# A two-helix minibinder against a DUF4065 protein

The binder covered a mostly helical surface, a hydrophobic patch bordered by lysines and acidic side chains, on a DUF4065 domain-containing protein from the Terrabacteria group. All structures and binding effects here were computed and would need confirming by experiment.

Target sequence: MSKLIGSDYLLLLLYLDNKKPIKGAIRLTKMMFLFNEEIAPLLKKKGLNSDKLPEFFAYNYGPFSKELYDQIEFFRGLGFIKVTDINASEEMGEVDDWQEDAFIDEMTEQSQSHVREDGKYMKYEIATQGIKYVEEEILPLDPDQLSILEIFKKKIISLYPKQILKYVYTKYPKYTTNSLIKDEVMRDD

Starting binder, 66 residues: QEEEEGEEVFEEIAEDFEELLEILKWLLSFFAFPGDDDDDEFEEELEEVMREMVSRFVERVLERLQ

Folding the sequences together gives this model.
């Protein structure tokens, strides 16, 4: 039986929905948090190995994971993931960079490298070696599991980061205990 | 003894279906939050996934009854 580890699902989620990038570090981090809390436990009976699932703790902007950041940097070095500055991209129109600069500082301070990304708003997407890995090593997977994960990614992309955080703070109050922005996230406006 | 093996396979098929259904139930609650962000496209897409899931489940069950 082929068994996927936790970091395989990061790559799979970036691959799904026609490889649409995840815009923003907050969105990426909370997507993986919700995967860990709501989806991963239900997949363990189907052979998900919990090895390399990133651990989360309550921090300044809600749930945070050092391991997730370290995995992204590792995959970046392998050519599995590409991280680019959206402010320097061809993206025209409205950009939702709410709290992104501060969140990237926090990621940098918690990382082993302490190397700060140059931009204030980052885009995360699967890159050439990651595409090859997903297609060769992760697929084929249960088509129902793939469809479910694809819809999950699509919903994450459709939400503003503040909306995602409001959901997370409402459903996971234990992750709000160190939040610097709890009042702003929970405010009705 | 073969009957017991058949029952264990049906139980595995049913457990697989129930686990995926629990994930879908969570997704439905996630889509409804915060309630004002109702998108008929997501609900319709989720219904299509559920229909395909049920179809594959029924197909697997019927294969075991033969």
């Amino acid at each position: 039986m082929s068994k996927l580890i936790g970091s395989d699902y990061l790559l799979l989620l970036l691959y799904l929905d026609n490889k649409k990038p995840i815009k923003g570090a907050i969105r990426l981090t909370k997507m993986m948090f919700l995967f860990n809390e709501e989806i991963a436990p239900l997949l363990k009976k189907k052979g998900l190995n919990s090895d390399k699932l990133p651990e989360f703790f309550a921090y300044n902007y809600g749930p945070f994971s050092k391991e997730l950041y370290d995995q992204i940097e590792f995959f970046r070095g392998l050519g599995f993931i590409k991280v680019t500055d959206i402010n320097a991209s061809e993206e025209m129109g409205e950009v939702d960079d709410w709290q992104e600069d501060a969140f990237i500082d926090e990621m940098t301070e918690q990382s082993q490298s302490h190397v700060r990304e140059d931009g204030k708003y980052m885009k995360y997407e699967i890159a050439t070696q990651g595409i090859k890995y997903v297609e060769e090593e992760i697929l084929p997977l249960d088509p129902d599991q793939l469809s479910i994960l694809e819809i999950f990614k699509k919903k994450i992309i459709s939400l503003y980061p503040k909306q995602i955080l409001k959901y997370v703070y409402t459903k996971y109050p234990k992750y709000t205990t160190n939040s610097l922005i709890k009042d702003e996230v929970m405010r009705d406006d | 003894q073969e009957e017991e093996e058949g029952e264990e396979v049906f139980e595995e098929i049913a457990e697989d279906f129930e686990e995926l259904l629990e994930i879908l139930k969570w997704l439905l609650s996630f889509f409804a939050f915060p309630g004002d962000d109702d998108d008929d496209e997501f609900e319709e897409e989720l219904e299509e996934v559920m229909r395909e899931m049920v179809s594959r489940f029924v197909e697997r069950v019927l294969e075991r009854l033969q």

The patch included the target's I39, L42, I148, I151, F152 and Y167, with E38, K45, K46, D144, K154 and K155 around it. The binder laid its first helix across this patch and its second along the target's stretch from P143 to S158.

Each design added mutations to the current lead, initially the starting binder, and only a predicted improvement was carried forward. Mutated positions always belong to the binder.

## The second helix over D144

The first design made M53->Y, replacing a methionine that rested against the target's D144. This variant was predicted to bind on par with the current lead. The tyrosine kept that contact and reached the target's K46, while the binder's D16 lost its salt bridge to K46 and its L20 left D144 and I148. Gains and losses may have balanced.

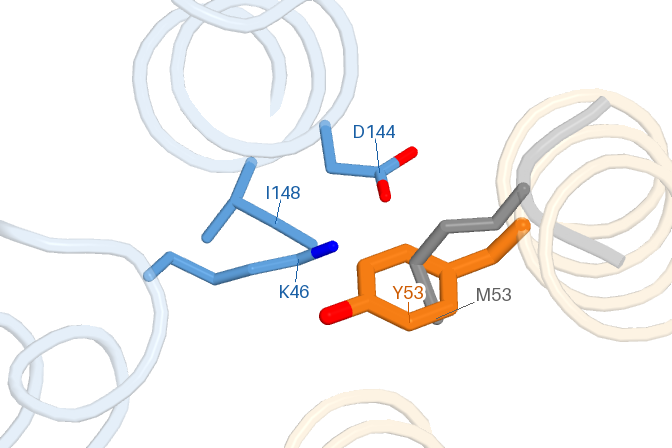
M53->Y near the target's K46, D144 and I148, with the old side chain gray, the new one orange and target residues blue. In every panel, a dashed line is a polar contact in that particular model; some don't hold up in repeat predictions, and the text doesn't count them.

R60->Q removed an arginine that formed a salt bridge with the target's D144. Placed in the current lead, it left predicted binding where it was. The glutamine found no lasting contact, which suggested that the bridge contributed little, as is common when water competes for both charges.

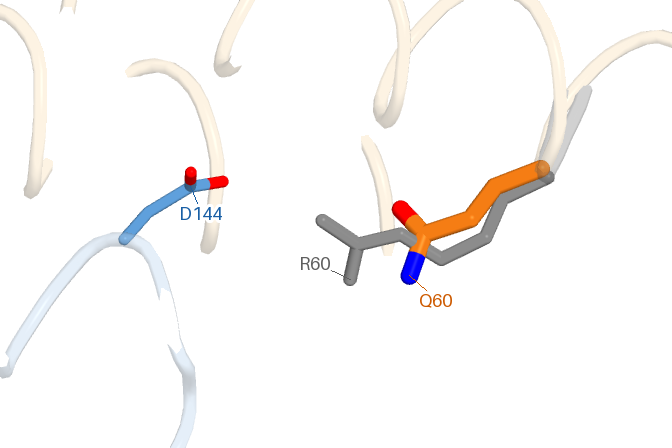
R60->Q with the target's D144.

R56->Y replaced the other arginine paired with the target's D144, one that also lay against P143. Afterward, the binder was expected to bind as before. The pose shifted, and the tyrosine touched D144 without a charge to offer it. This bridge, too, seemed dispensable on its own.

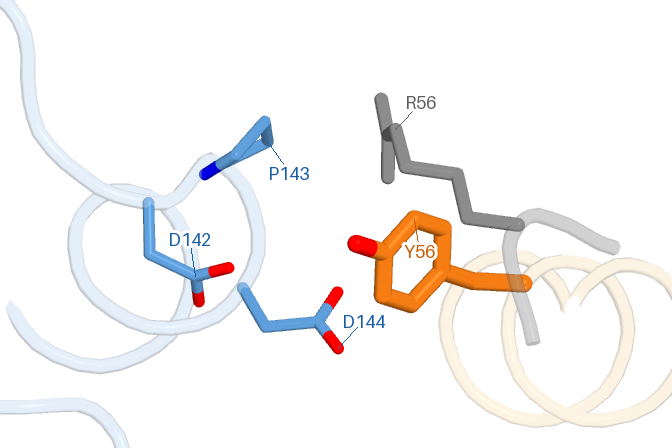
R56->Y beside the target's D142, P143 and D144.

## Around Y167, I151 and D144

The next design combined F33->Y and M53->E. In the first helix, F33 had lain against the target's K166, Y167 and T170, while M53 touched D144. The pair appeared strongly detrimental to predicted binding.

The pose moved. Y33 made hydrogen bonds to the target's T170 and, through the backbone, K155, and E53 formed a salt bridge with K46, while the binder's D16, E19 and L20 lost contacts. An acid close to the target's D144 may have been unfavorable, or the new polar groups may not have repaid the cost of shedding water. Neither mutation was tested alone, so the blame could not be assigned.

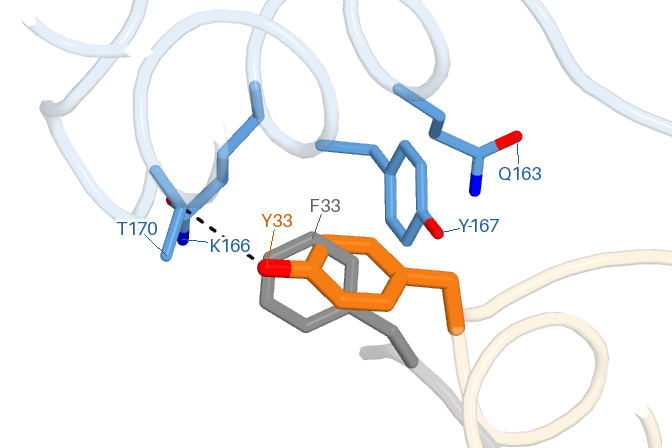
F33->Y among the target's Q163, K166, Y167 and T170.

F31->W came together with L46->F. The binder's F31 had packed against the target's I151 and K155, whereas its L46 only grazed I151. With both mutations, computed affinity held. In a shifted pose, W31 kept just a glancing contact with K155, and F46 settled onto I151. One ring may have made up for what the other gave away.

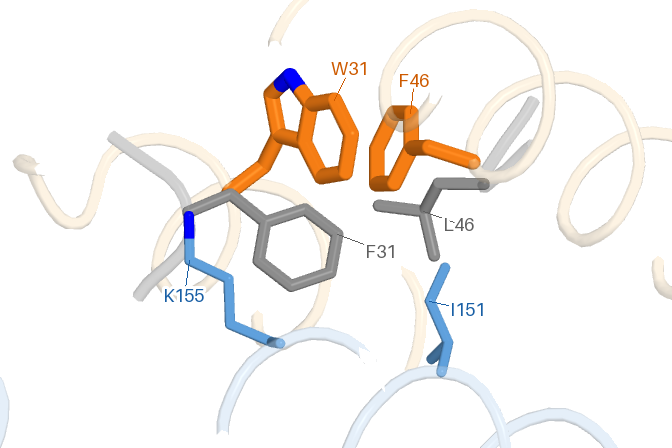
F31->W and L46->F with the target's I151 and K155.

Another design paired F31->W with L46->Y, at the same positions over the target's I151 and K155. The predicted call was no difference. W31 made a backbone hydrogen bond to K155, and Y46 hardly reached I151. Since neither new ring packed well on I151 here, the simplest reading of both designs was that this region tolerated larger aromatics without rewarding them.

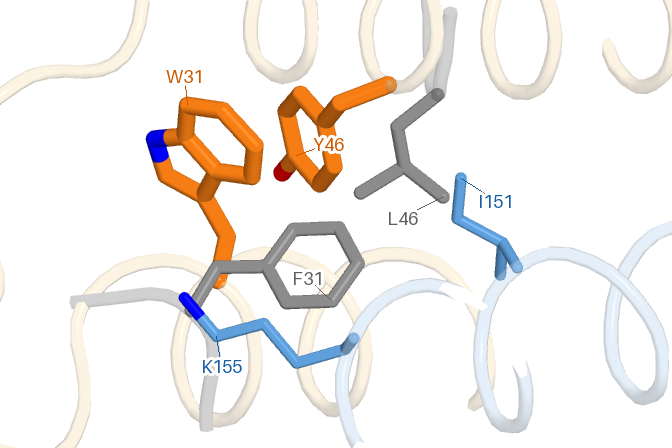
F31->W and L46->Y with the target's I151 and K155.

R56->A cut back the arginine on the target's P143 and D144 to a methyl group. The variant was expected to bind about as well as the current lead. The alanine lost touch with the target, the pose shifted, and the binder's M53 reached I148. Along with the tyrosine result, this suggested that position 56 supplied little that was irreplaceable.

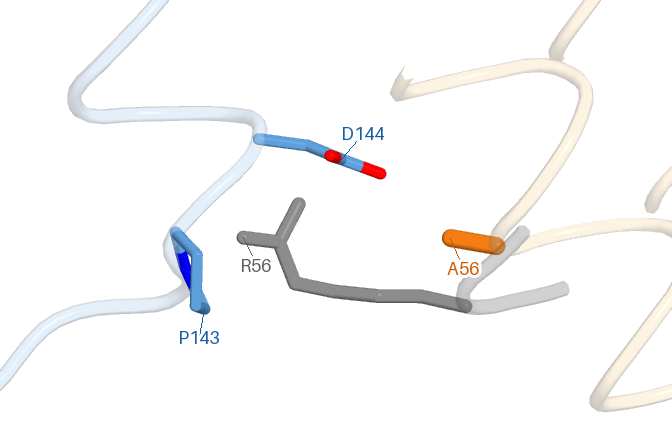
R56->A with the target's P143 and D144.

## Along the first helix

I23->M changed a residue that sat against the target's I39, L42, L43 and I148. In the current lead, it shifted predicted binding favorably by a large margin, and this design became the new lead.

Methionine retained L42 and I148, gave up I39 and L43, and extended to K46 and D144. The binder's W26 also gained packing against L42 and I148. An unbranched, flexible side chain may have fitted between these target helices better than isoleucine, and methionine generally suits a helix better. Similar W26 gains, and the accompanying loss of the binder's D16 and L20 contacts, had occurred in neutral designs, so those changes alone did not explain the improvement.

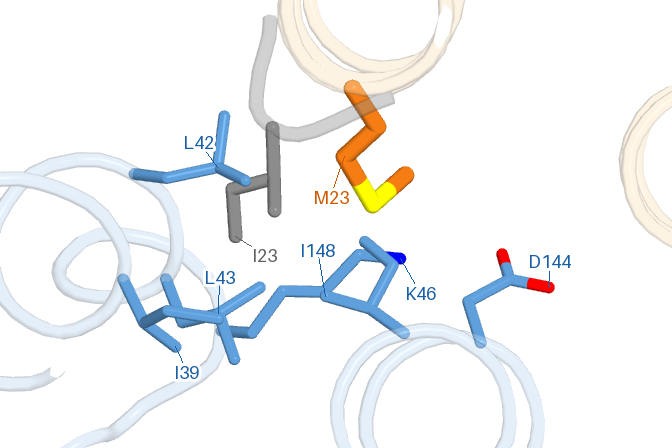
I23->M among the target's I39, L42, L43, K46, D144 and I148.

L27->I altered a leucine that, in the new lead, only brushed the target's I151. After this mutation, the modelled binder likely bound as before. Isoleucine packed more fully on I151, but the binder's F42 and E45 lost some packing and its D39 lost a salt bridge to K155. The local gain may have been offset.

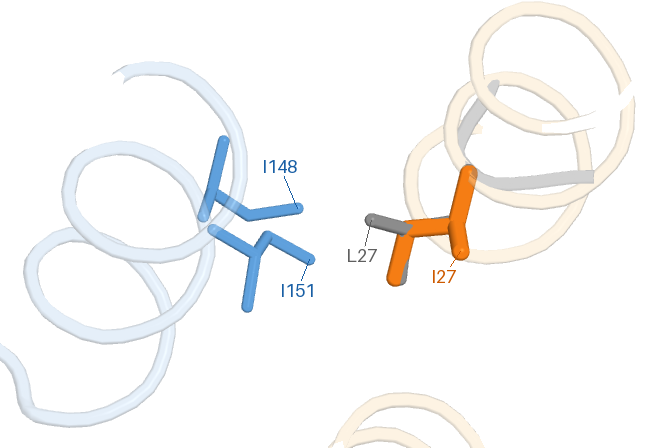
L27->I with the target's I148 and I151.

P34->F and D37->E were introduced together at the end of the first helix. The proline had touched the target's L159, and the aspartate had no stable partner. The pair appeared beneficial to predicted binding, and the design became the current lead, with M23 retained.

F34 spread across the target's K155, L159 and Y167, and the longer E37 reached Q163 with a hydrogen bond. The binder's F33 also gained contact with K171. A phenyl ring can cover both hydrophobic residues and the carbon chain of a lysine, and removing proline may have steadied the helix. Either mutation, or both, could have produced the gain.

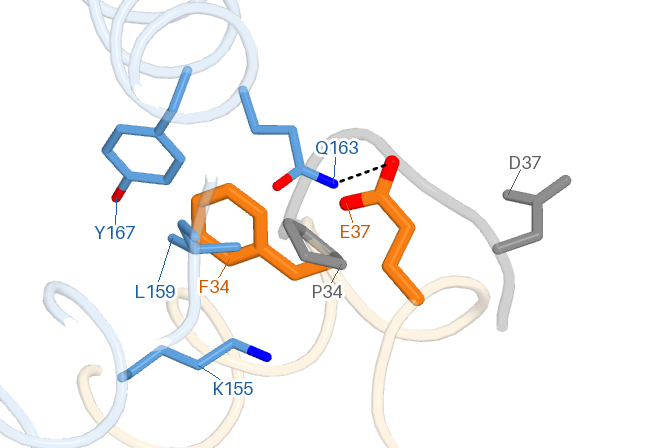
P34->F and D37->E with the target's K155, L159, Q163 and Y167.

## The flanks of the interface

E45->D was combined with M53->L. The binder's E45 had packed on the target's I151 and K154 and formed a salt bridge with the lysine, while M53 now touched D144 and I148. Predicted affinity held after these mutations. The shorter aspartate scarcely reached its neighbors, and leucine kept only D144. New contacts, including the binder's V49 on I151, may have compensated.

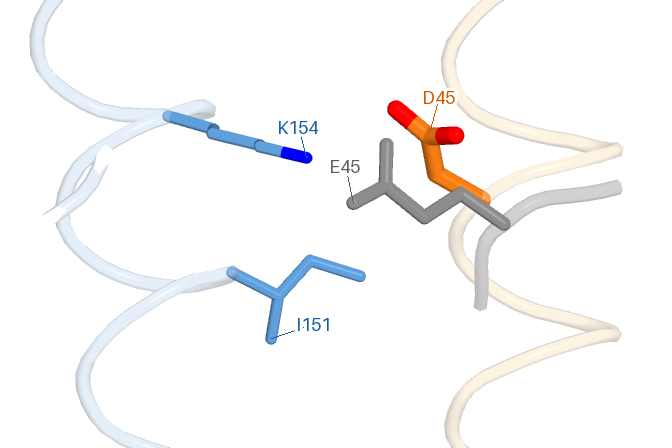
E45->D with the target's I151 and K154.

E22->A removed a glutamate that formed a salt bridge with the target's K45. The computed verdict was no difference. Alanine made only faint contact with the target's L42, so this ion pair at the rim was probably worth little.

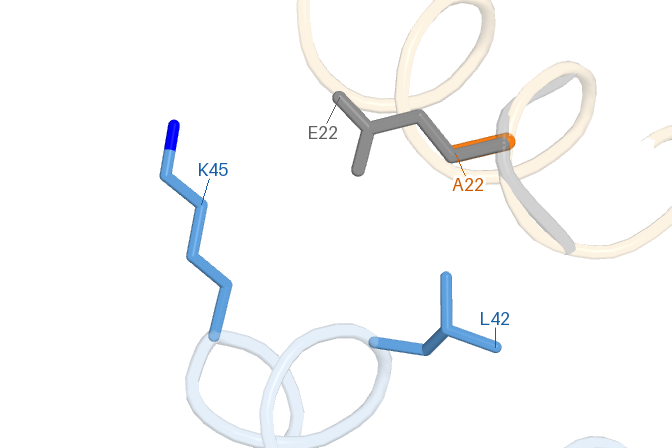
E22->A with the target's L42 and K45.

L62->R changed a second-helix residue with no steady hold on the target. This variant was predicted to match the current lead. The arginine found no partner either, presumably because the position lay outside the interface.

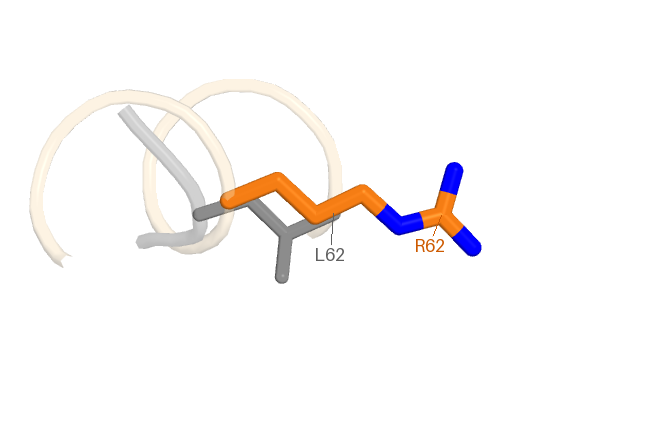
L62->R, with no target residue close enough to be drawn.

Another design joined E22->A, again removing the bridge to the target's K45, with E43->N, at a binder position lacking persistent target contact. Added to the current lead, they left modelled binding unchanged. A22 skimmed the target's L42 and N43 made no lasting contact, consistent with neither acid being needed.

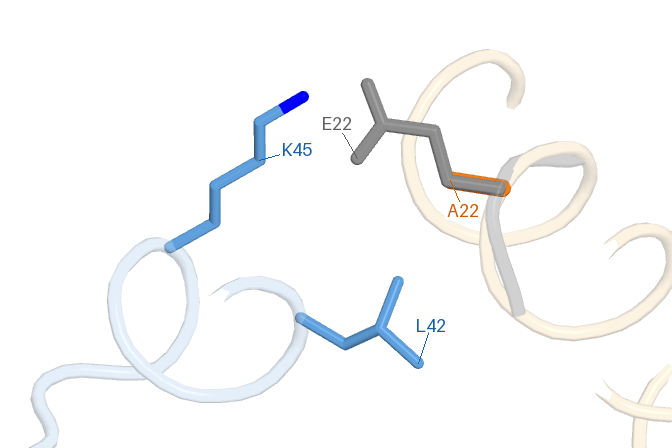
E22->A beside the target's L42 and K45.

## The aromatic face and the K154 edge

F33->W enlarged a ring that now lay on the target's Y167, T170 and K171. The binder was then expected to bind much as it had. Tryptophan kept Y167 and T170 and exchanged K171 for K166. The site apparently had room for a larger ring but offered nothing extra for it.

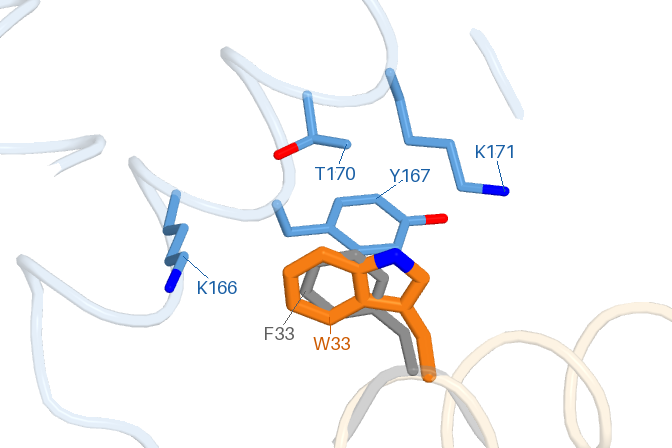
F33->W with the target's K166, Y167, T170 and K171.

W26->I replaced a tryptophan that packed against the target's E38, I39, L42, I148 and F152 and donated a hydrogen bond to E38. The mutation appeared severely detrimental to predicted binding.

Isoleucine retained only I39 and L42, and the binder's E19, M23 and F33 lost contacts as well. The broad indole ring had probably anchored the helix by spanning the hydrophobic patch while offering its NH to the acid at the edge. A smaller aliphatic side chain could do neither.

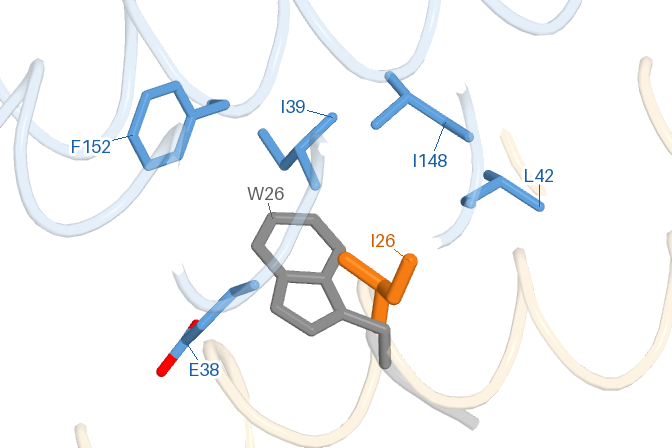
W26->I among the target's E38, I39, L42, I148 and F152.

E45->V removed the binder glutamate that lay on the target's I151 and paired with K154. Computed affinity stayed level. Valine kept I151 but lost K154, and the binder's M53 left I148, suggesting that the salt bridge was not essential.

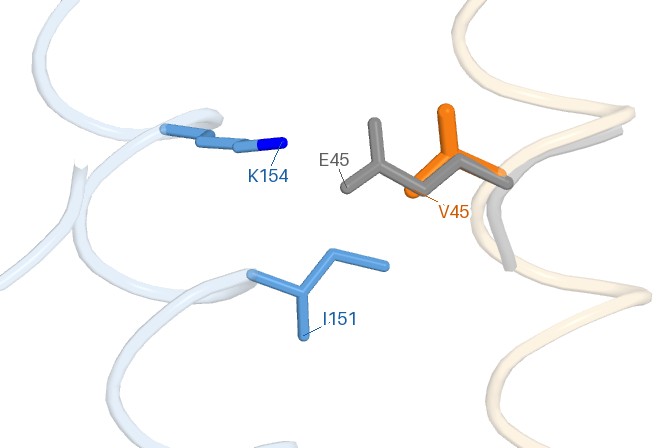
E45->V with the target's I151 and K154.

E45->D, on its own, shortened that same glutamate on the target's I151 and K154 while preserving its charge. The prediction showed no real difference. Aspartate made only marginal contact with I151 and formed no salt bridge. Across its variants, position 45 seemed to need neither the ion pair nor close packing.

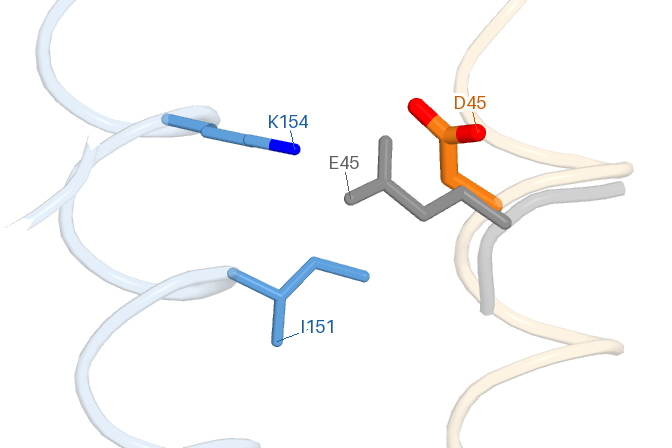
E45->D alone, with the target's I151 and K154.

## What the target's surface favored

The best design overall carried I23->M, P34->F and D37->E. It was predicted to bind far better than the starting binder, with a confidently modelled interface.

Final binder: QEEEEGEEVFEEIAEDFEELLEMLKWLLSFFAFFGDEDDDEFEEELEEVMREMVSRFVERVLERLQ

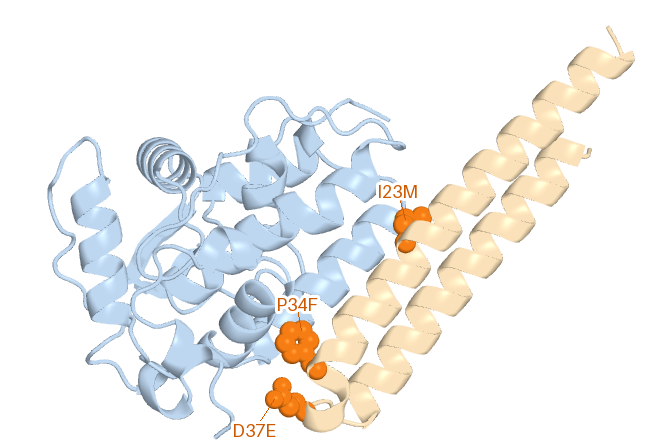
The whole final complex, with the target pale blue, the binder pale orange and side chains that differ from the start as orange spheres.

The predictions favored an interface carried by the binder's first helix. Position 26 called for a large aromatic, with tryptophan spanning the target's I39, L42, I148 and F152 and hydrogen bonding to E38. Position 23 favored flexible methionine over branched isoleucine beside the target's I148. Phenylalanine at 34 and glutamate at 37 were favored as a pair, covering the target's K155, L159 and Y167 and reaching Q163.

Position 33 accepted phenylalanine or tryptophan, and position 27 leucine or isoleucine. The binder's F30 and F42 also packed on the target, but their importance went untested. Salt bridges from binder positions 22, 45, 56 and 60 could each be lost with little predicted effect.

The predictions argued against shrinking W26 to a branched aliphatic residue and against combining tyrosine at 33 with glutamate at 53. Overall, they favored well-fitted hydrophobic side chains over the central patch and left considerable freedom at the charged rim.